Student: What surface does this minibinder cover on its target, an HTH bat-type domain-containing protein from Thermofilaceae?

Target: MYIGVFDIEQYDCPVVKLTEKREGVTTTVLSVNVSELSRGVEQIFLTIKSSEQDKLKDILEVAQTIPEVKNCKVLGKSDDAWRILMNIKKTHTMEASVNLGAMFVSPWIARSGVERWTLGFISKKQFYDFLSLIRERDHVKKYYLTEVKEEDFVTVSANYLSILKLVSQLNKLTPNQLNMLKLALSKGYYSWPKGVDSVELSRMLGVSRVSIIKSLRKAEYKVLGPVVEFVSMVKKDWEKNYT

Starting binder: SDDFDLFFIFFFLQQMVKMLRKFAKNSKDPERRERLRQTIEQLKREFRELFGSFDPDIRDFFDLFFGDDDD

The two are predicted to dock like this:
């Protein structure tokens, strides 16, 4: 299978249009319901983020004036983002994706009038058919294609919930803890034989040796605990049974 | 934050199931088709268990994106 990434100026998308000439505004479409696509409608669940939160009310007022926006409902508000359910007139790129049977791999992120599409394709032909079709009405600024082995996709799918749990646990690392681990790894603190010891690391980081040992042990636990749990839960029988 | 991740996770599961079904349809090996079918059923069970006791609003969202394509 193949994964295609496209940066697209979608001229018929009201969501992408809301990011035009609005610095610091980002839209993220998390999911789409295409069950009513034959009736000319797609339903999207999205967040709108702004560097200036006061702008979000104005953006939503503008969104409701766009004829292609059929319905717009605020589901929730957080510190820097509003969660929105929106019914819009179907877009050419969405219709092309559905008709070709492409997989939606990643959220759609838009800034400054450009939206990133990440799609899964069963074949190179399907990718080139999609690219040709969307170029009829939209501007593709950039694209690339990466091959992915079907067995690798199946393995990731079979372990998907365990992978999500691993990521959630690893996100408890602070930026400082992550930077400490990166330095320790790159200098060979965990190598056999060691490239550096704790005295040398403490000197590089400008902290006491006791402080670096304590901080590293805390960061190590935040990594090793989740990773050992994940490895113990990995479903290995699939890869042995298929080759 | 976590609510947004859950909506994408549900949607992505639906996309994974669709792709795995395409792999099964394209496979000439009956044993591989059966293993892919079992993988799909395992994914559905794991997600139903994860979200079976969740907020009704999240369950309704799950049913909107996942229930229409299940055979």
């Amino acid at each position: 299978m193949y994964i295609g990434v496209f940066d697209i100026e979608q001229y018929d998308c009201p969501v992408v249009k809301l990011t035009e000439k609005r610095e610091g505004v980002t839209t993220t479409v998390l999911s789409v319901n295409v069950s009513e696509l034959s009736r000319g409608v797609e339903q999207i669940f999205l967040t709108i983020k702004s560097s200036e939160q006061d702008k979000l009310k104005d953006i939503l007022e503008v969104a409701q004036t766009i004829p292609e926006v059929k319905n717009c409902k605020v589901l929730g508000k957080s510190d820097d983002a509003w969660r929105i359910l929106m019914n819009i007139k179907k877009t050419h790129t969405m219709e092309a994706s559905v008709n070709l049977g492409a997989m939606f791999v990643s959220p759609w992120i838009a800034r400054s009038g450009v939206e990133r599409w990440t799609l899964g394709f069963i074949s190179k032909k399907q990718f080139y058919d999609f690219l040709s079709l969307i170029r009829e009405r939209d501007h593709v600024k950039k694209y690339y294609l990466t091959e992915v082995k079907e067995e690798d996709f199946v393995t990731v799918s079979a372990n998907y919930l365990s992978i999500l749990k691993l990521v959630s646990q690893l996100n408890k690392l602070t930026p400082n803890q992550l930077n400490m681990l990166k330095l320790a790894l790159s200098k060979g603190y965990y190598s056999w034989p060691k490239g550096v010891d704790s005295v040398e690391l403490s000197r590089m980081l400008g902290v006491s040796r006791v402080s670096i040992i304590k901080s590293l042990r805390k960061a190590e636990y935040k990594v090793l605990g989740p990773v050992v749990e994940f490895v113990s839960m990995v479903k290995k029988d699939w890869e042995k049974n298929y080759t | 934050s976590d609510d947004f991740d859950l909506f994408f996770i549900f949607f992505f599961l639906q996309q994974m199931v669709k792709m795995l079904r395409k792999f099964a349809k394209n496979s000439k090996d009956p044993e591989r088709r059966e293993r892919l079918r079992q993988t799909i059923e395992q994914l559905k069970r794991e997600f139903r268990e994860l979200f079976g006791s969740f907020d009704p609003d999240i369950r309704d969202f799950f049913d909107l994106f996942f229930g229409d394509d299940d055979d």

Tutor: It covers a largely hydrophobic stretch running from a group of strands, across loops, to a helical region. All structures and outcomes here are computed, so each verdict reflects a prediction rather than a measurement.

Student: What happens with F4->Q, in the binder's first helix?

Tutor: Predicted affinity stays about level. F4 rests on target L30, F45, T47 and R83, while glutamine keeps only L30 and T47. The ring appears dispensable, and the starting design remains the current lead.

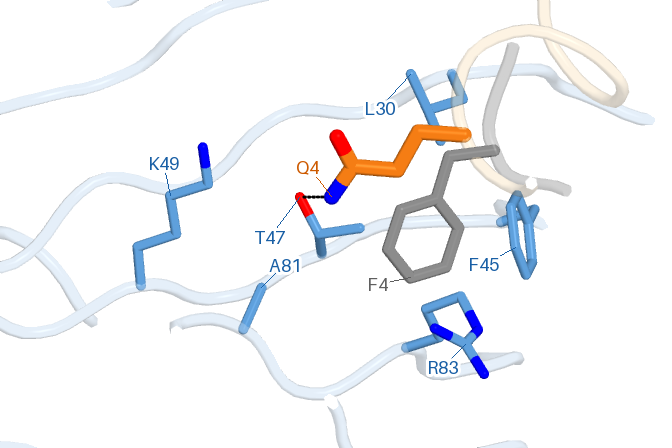
F4->Q near target L30, F45, T47 and R83, with the old side chain gray, the new one orange and target residues blue. Only one of the repeated predictions is pictured each time, with dashes for its possible hydrogen bonds; a bond that most other predictions lack is treated as absent in the text.

Student: And L36->D, in the second helix?

Tutor: Predicted affinity decreases sharply, so leucine stays. L36 lies against target V154 and W238, whereas the variant cannot be placed reliably. Putting a charge against those nonpolar side chains is probably costly.

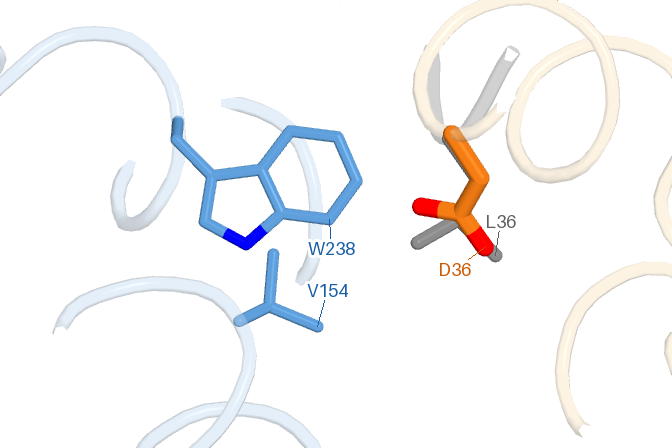
L36->D laid onto the earlier pose, beside target V154 and W238.

Student: How does F23->L/L50->I fare?

Tutor: There is little difference in predicted affinity, and neither change is kept. In the first helix, F23 touches target M1, I122, E150, F153 and V154; leucine retains E150 and F153. In the second, I50 settles against target L161, which L50 only grazes. Binder L13 also gains target Y160, while binder F47 loses Y160 and L161. These shifts may offset each other.

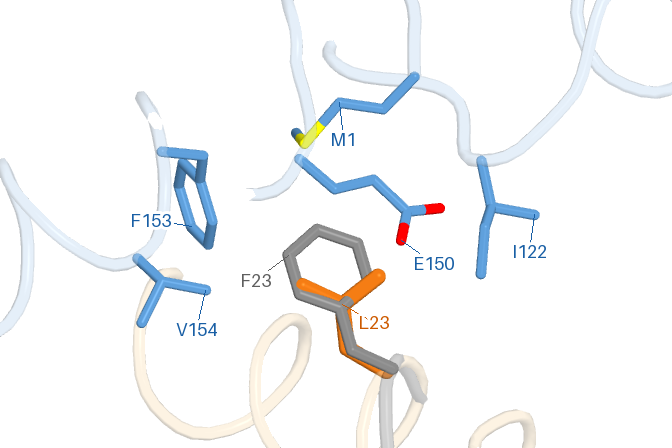
F23->L among target M1, I122, E150, F153 and V154.

Student: What about F11->K, in the first helix?

Tutor: It brings a large decrease in predicted affinity and is dropped. F11 sits where target S31, V32, F104 and W108 meet, and with lysine no dependable pose emerges. A flexible, charged side chain likely substitutes poorly for a ring in this partly aromatic site.

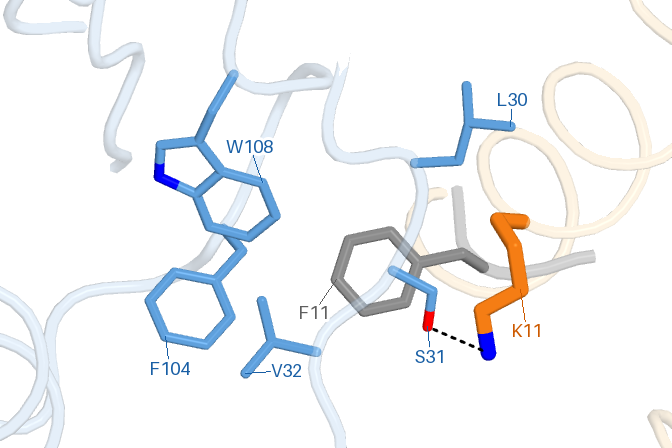
F11->K with target S31, V32, F104 and W108.

Student: Farther along that helix, what does N26->W do?

Tutor: Predicted affinity decreases steeply, and asparagine remains. N26 only brushes target I122, and the variant's placement is uncertain. Tryptophan may be too bulky, but the contacts alone do not explain the result.

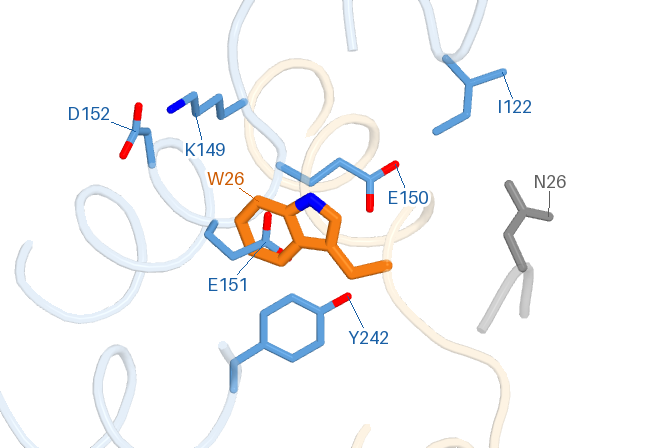
N26->W overlaid on the earlier pose, near target I122, E150 and E151.

Student: Suppose the step is F23->H?

Tutor: A large decrease in predicted affinity follows, so it is set aside. The binder has no trustworthy pose. Histidine keeps a ring but is more polar, which probably suits target M1, I122, F153 and V154 less well than phenylalanine does.

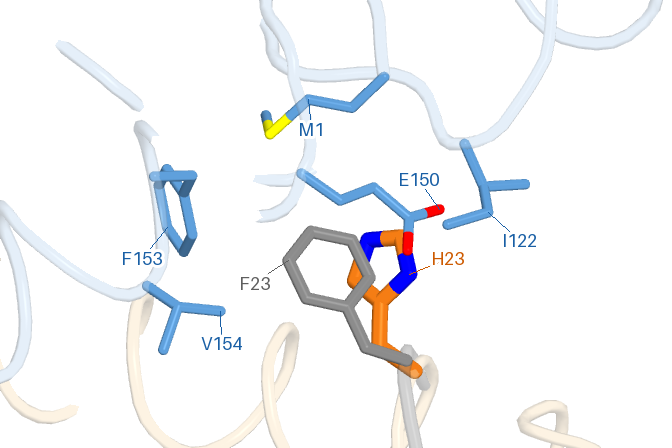
F23->H on the earlier pose, with target M1, I122, F153 and V154.

Student: And F23->S?

Tutor: Predicted affinity again decreases greatly, and F23 stays. Small, polar serine leaves no convincing pose on that same patch. Since leucine is tolerated, at least alongside L50->I, the position seems to need hydrophobic bulk more than aromaticity.

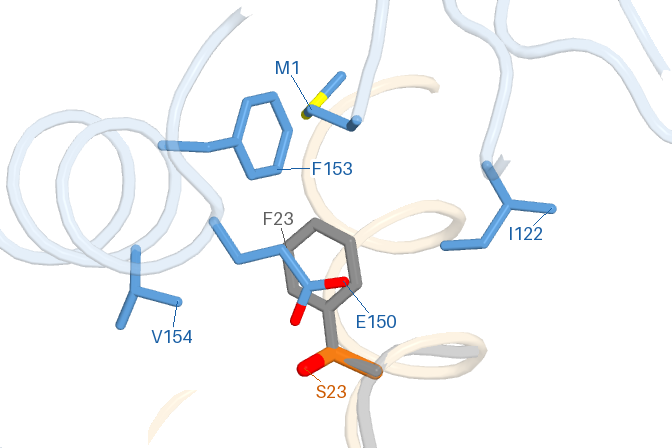
F23->S on the earlier pose, with target M1, I122, F153 and V154.

Student: What comes of F65->L, in the third helix?

Tutor: Predicted affinity is essentially unchanged, as is the current lead. F65 covers target S31, V32 and N33, while leucine reaches only N33. Binder F61 picks up S31, perhaps compensating. Elsewhere, binder L13 gains target Y160, and binder F47 loses Y160 and L161.

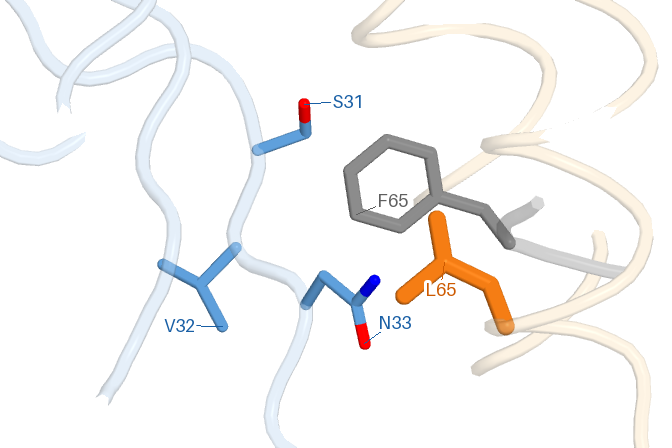
F65->L beside target S31, V32 and N33.

Student: How about F12->Q, in the first helix?

Tutor: Predicted affinity increases, making this the current lead. F12 touches target M103, V105 and Y160. Glutamine still leans on Y160 and forms a hydrogen bond to the V105 backbone, although binder F8 loses target S106. Loops often expose backbone groups, and satisfying one plausibly outweighs the lost packing.

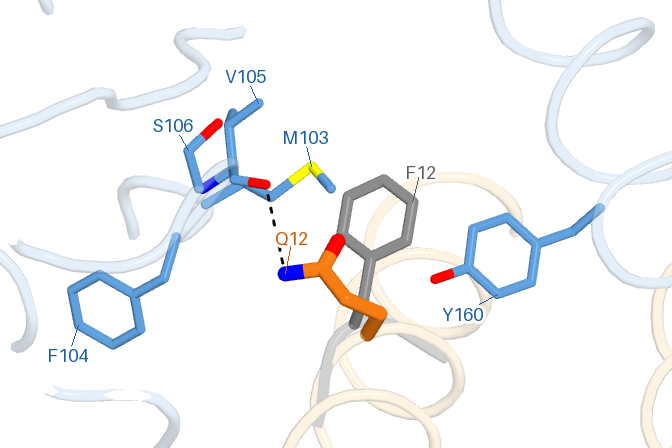
F12->Q with target M103, V105, S106 and Y160.

Student: With Q12 in place, what does M16->F do?

Tutor: It decreases predicted affinity heavily and is not kept. M16 fits against target S157 and Y160, but the variant has no reliable placement. Both side chains are hydrophobic, so shape is the likely issue: methionine can bend where a rigid ring cannot.

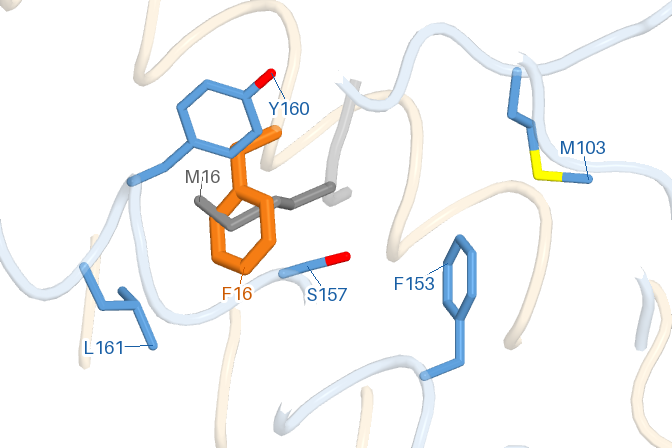
M16->F near target F153, S157 and Y160.

Student: And R32->A, in the second helix?

Tutor: The decrease in predicted affinity is large, so arginine stays. R32 forms salt bridges with target E150 and E151. Alanine can form neither, and the pose becomes uncertain, suggesting that this charge pairing helps position the binder.

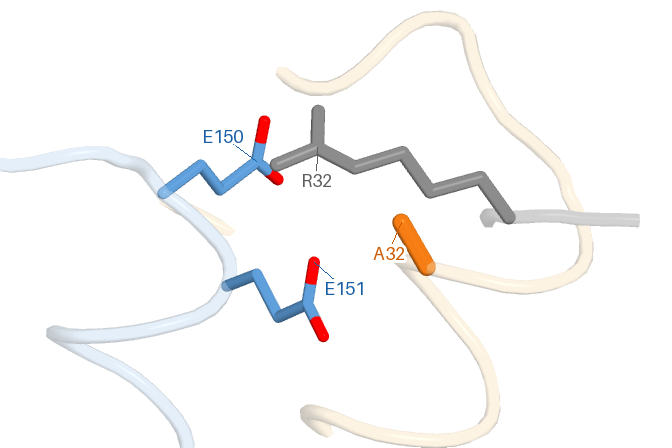
R32->A opposite target E150 and E151.

Student: What happens with D3->M/F4->S, at the start of the first helix?

Tutor: Predicted affinity increases, and both changes join Q12 in the current lead. Just before this step, neither D3 nor F4 holds a consistent target contact. Now M3 lies on target F45 and L75, and S4 touches F45. Binder D2 gains a salt bridge to target R83, binder F7 reaches L75, and binder L13 meets Y160. Replacing a charge with a hydrophobic chain plausibly suits these strands, but neither change is tested alone.

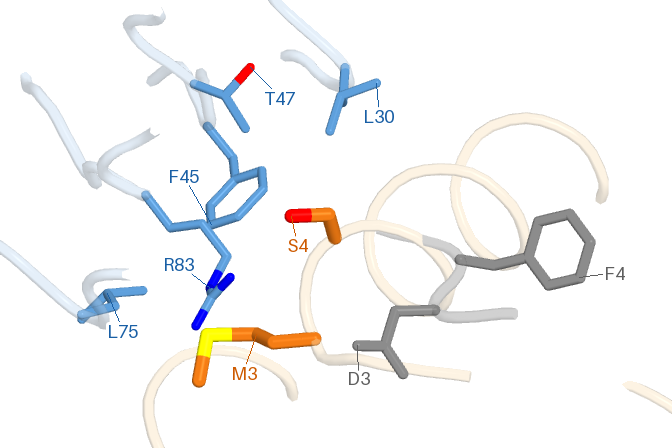
D3->M/F4->S near target F45, L75 and R83, with the old binder laid onto the new pose.

Student: What about F11->H/K22->R, both in the first helix?

Tutor: Predicted affinity decreases markedly, and the pair is dropped. H11 keeps target S31 and F104 but loses V32 and W108. R22 preserves lysine's hydrogen bond to the target G101 backbone and adds packing there. Binder M3 loses F45 and L75, and binder F7 loses L75. Polarity at position 11 is a reasonable suspect given F11->K, though this step does not isolate it.

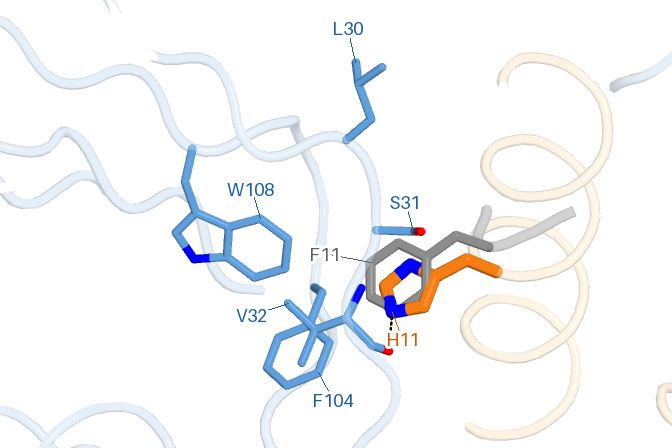
F11->H with target S31, V32, F104 and W108.

Student: And F7->M/K22->R, in the same helix?

Tutor: Predicted affinity holds roughly steady, so the current lead stands. F7 contacts target F45 and L75; M7 keeps F45 and makes a backbone hydrogen bond with S31. R22 still bonds to target G101 and touches I122. Binder M3 gains target R83 and binder F8 regains S106, while S4 loses F45. Arginine is tolerated here, which points further toward H11 in the previous step.

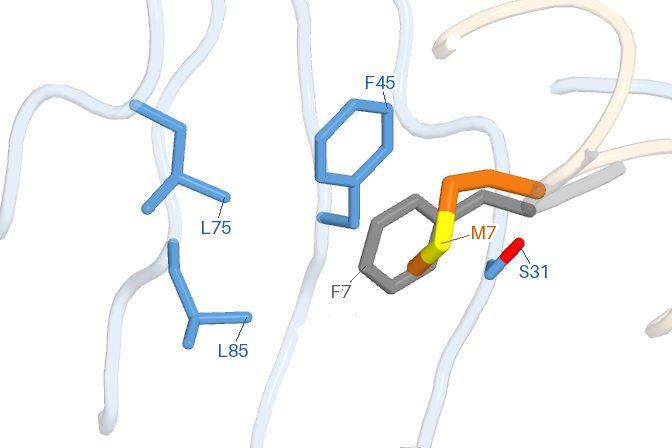
F7->M beside target S31, F45 and L75.

Student: How does M16->F fare now that M3 and S4 are present?

Tutor: Once more, predicted affinity decreases sharply, and methionine stays. Here M16 nestles against target F153, S157 and Y160, while the variant lacks a credible pose. The changes at the helix's start apparently do not make room for a ring.

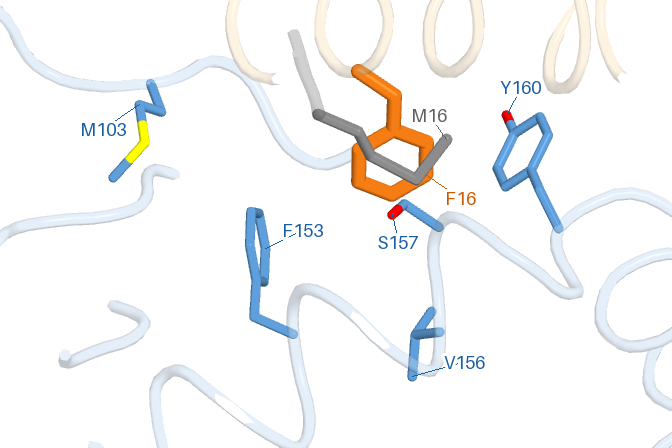
M16->F among target F153, V156, S157 and Y160.

Student: Which design comes out best overall?

Tutor: The one carrying D3->M/F4->S/F12->Q. It shows a large increase in predicted affinity over the start, and its interface is modelled with confidence.

Its sequence: SDMSDLFFIFFQLQQMVKMLRKFAKNSKDPERRERLRQTIEQLKREFRELFGSFDPDIRDFFDLFFGDDDD

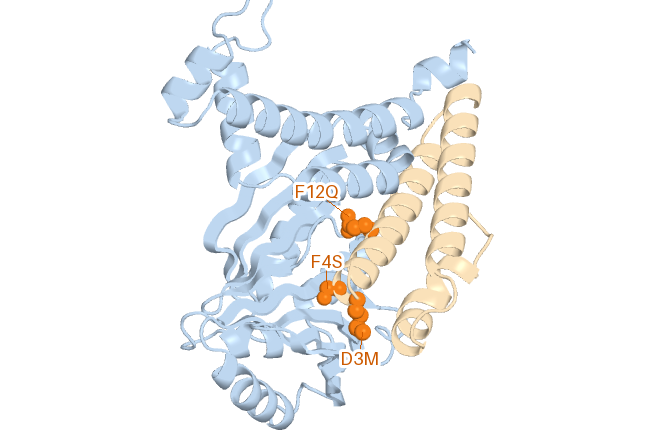
The whole complex, with the target pale blue, the binder pale orange and the side chains from D3->M/F4->S/F12->Q as orange spheres.

Student: So what does this target want from a binder?

Tutor: The predictions favor a first helix with fitted hydrophobic side chains: F11 against target V32, F104 and W108, flexible M16 against S157 and Y160, and a sizeable nonpolar residue at 23 against F153. In the second helix, they favor nonpolar L36 on target V154 and positive R32 beside E150 and E151. They also reward glutamine at 12, bonding to the target V105 backbone, and M3 together with S4 near target F45. Binder positions 4, 7 and 65 appear able to do without their rings.

The things they disfavor are charged or polar replacements at 11, 23 and 36, phenylalanine at 16, tryptophan at 26, and trimming R32 to alanine.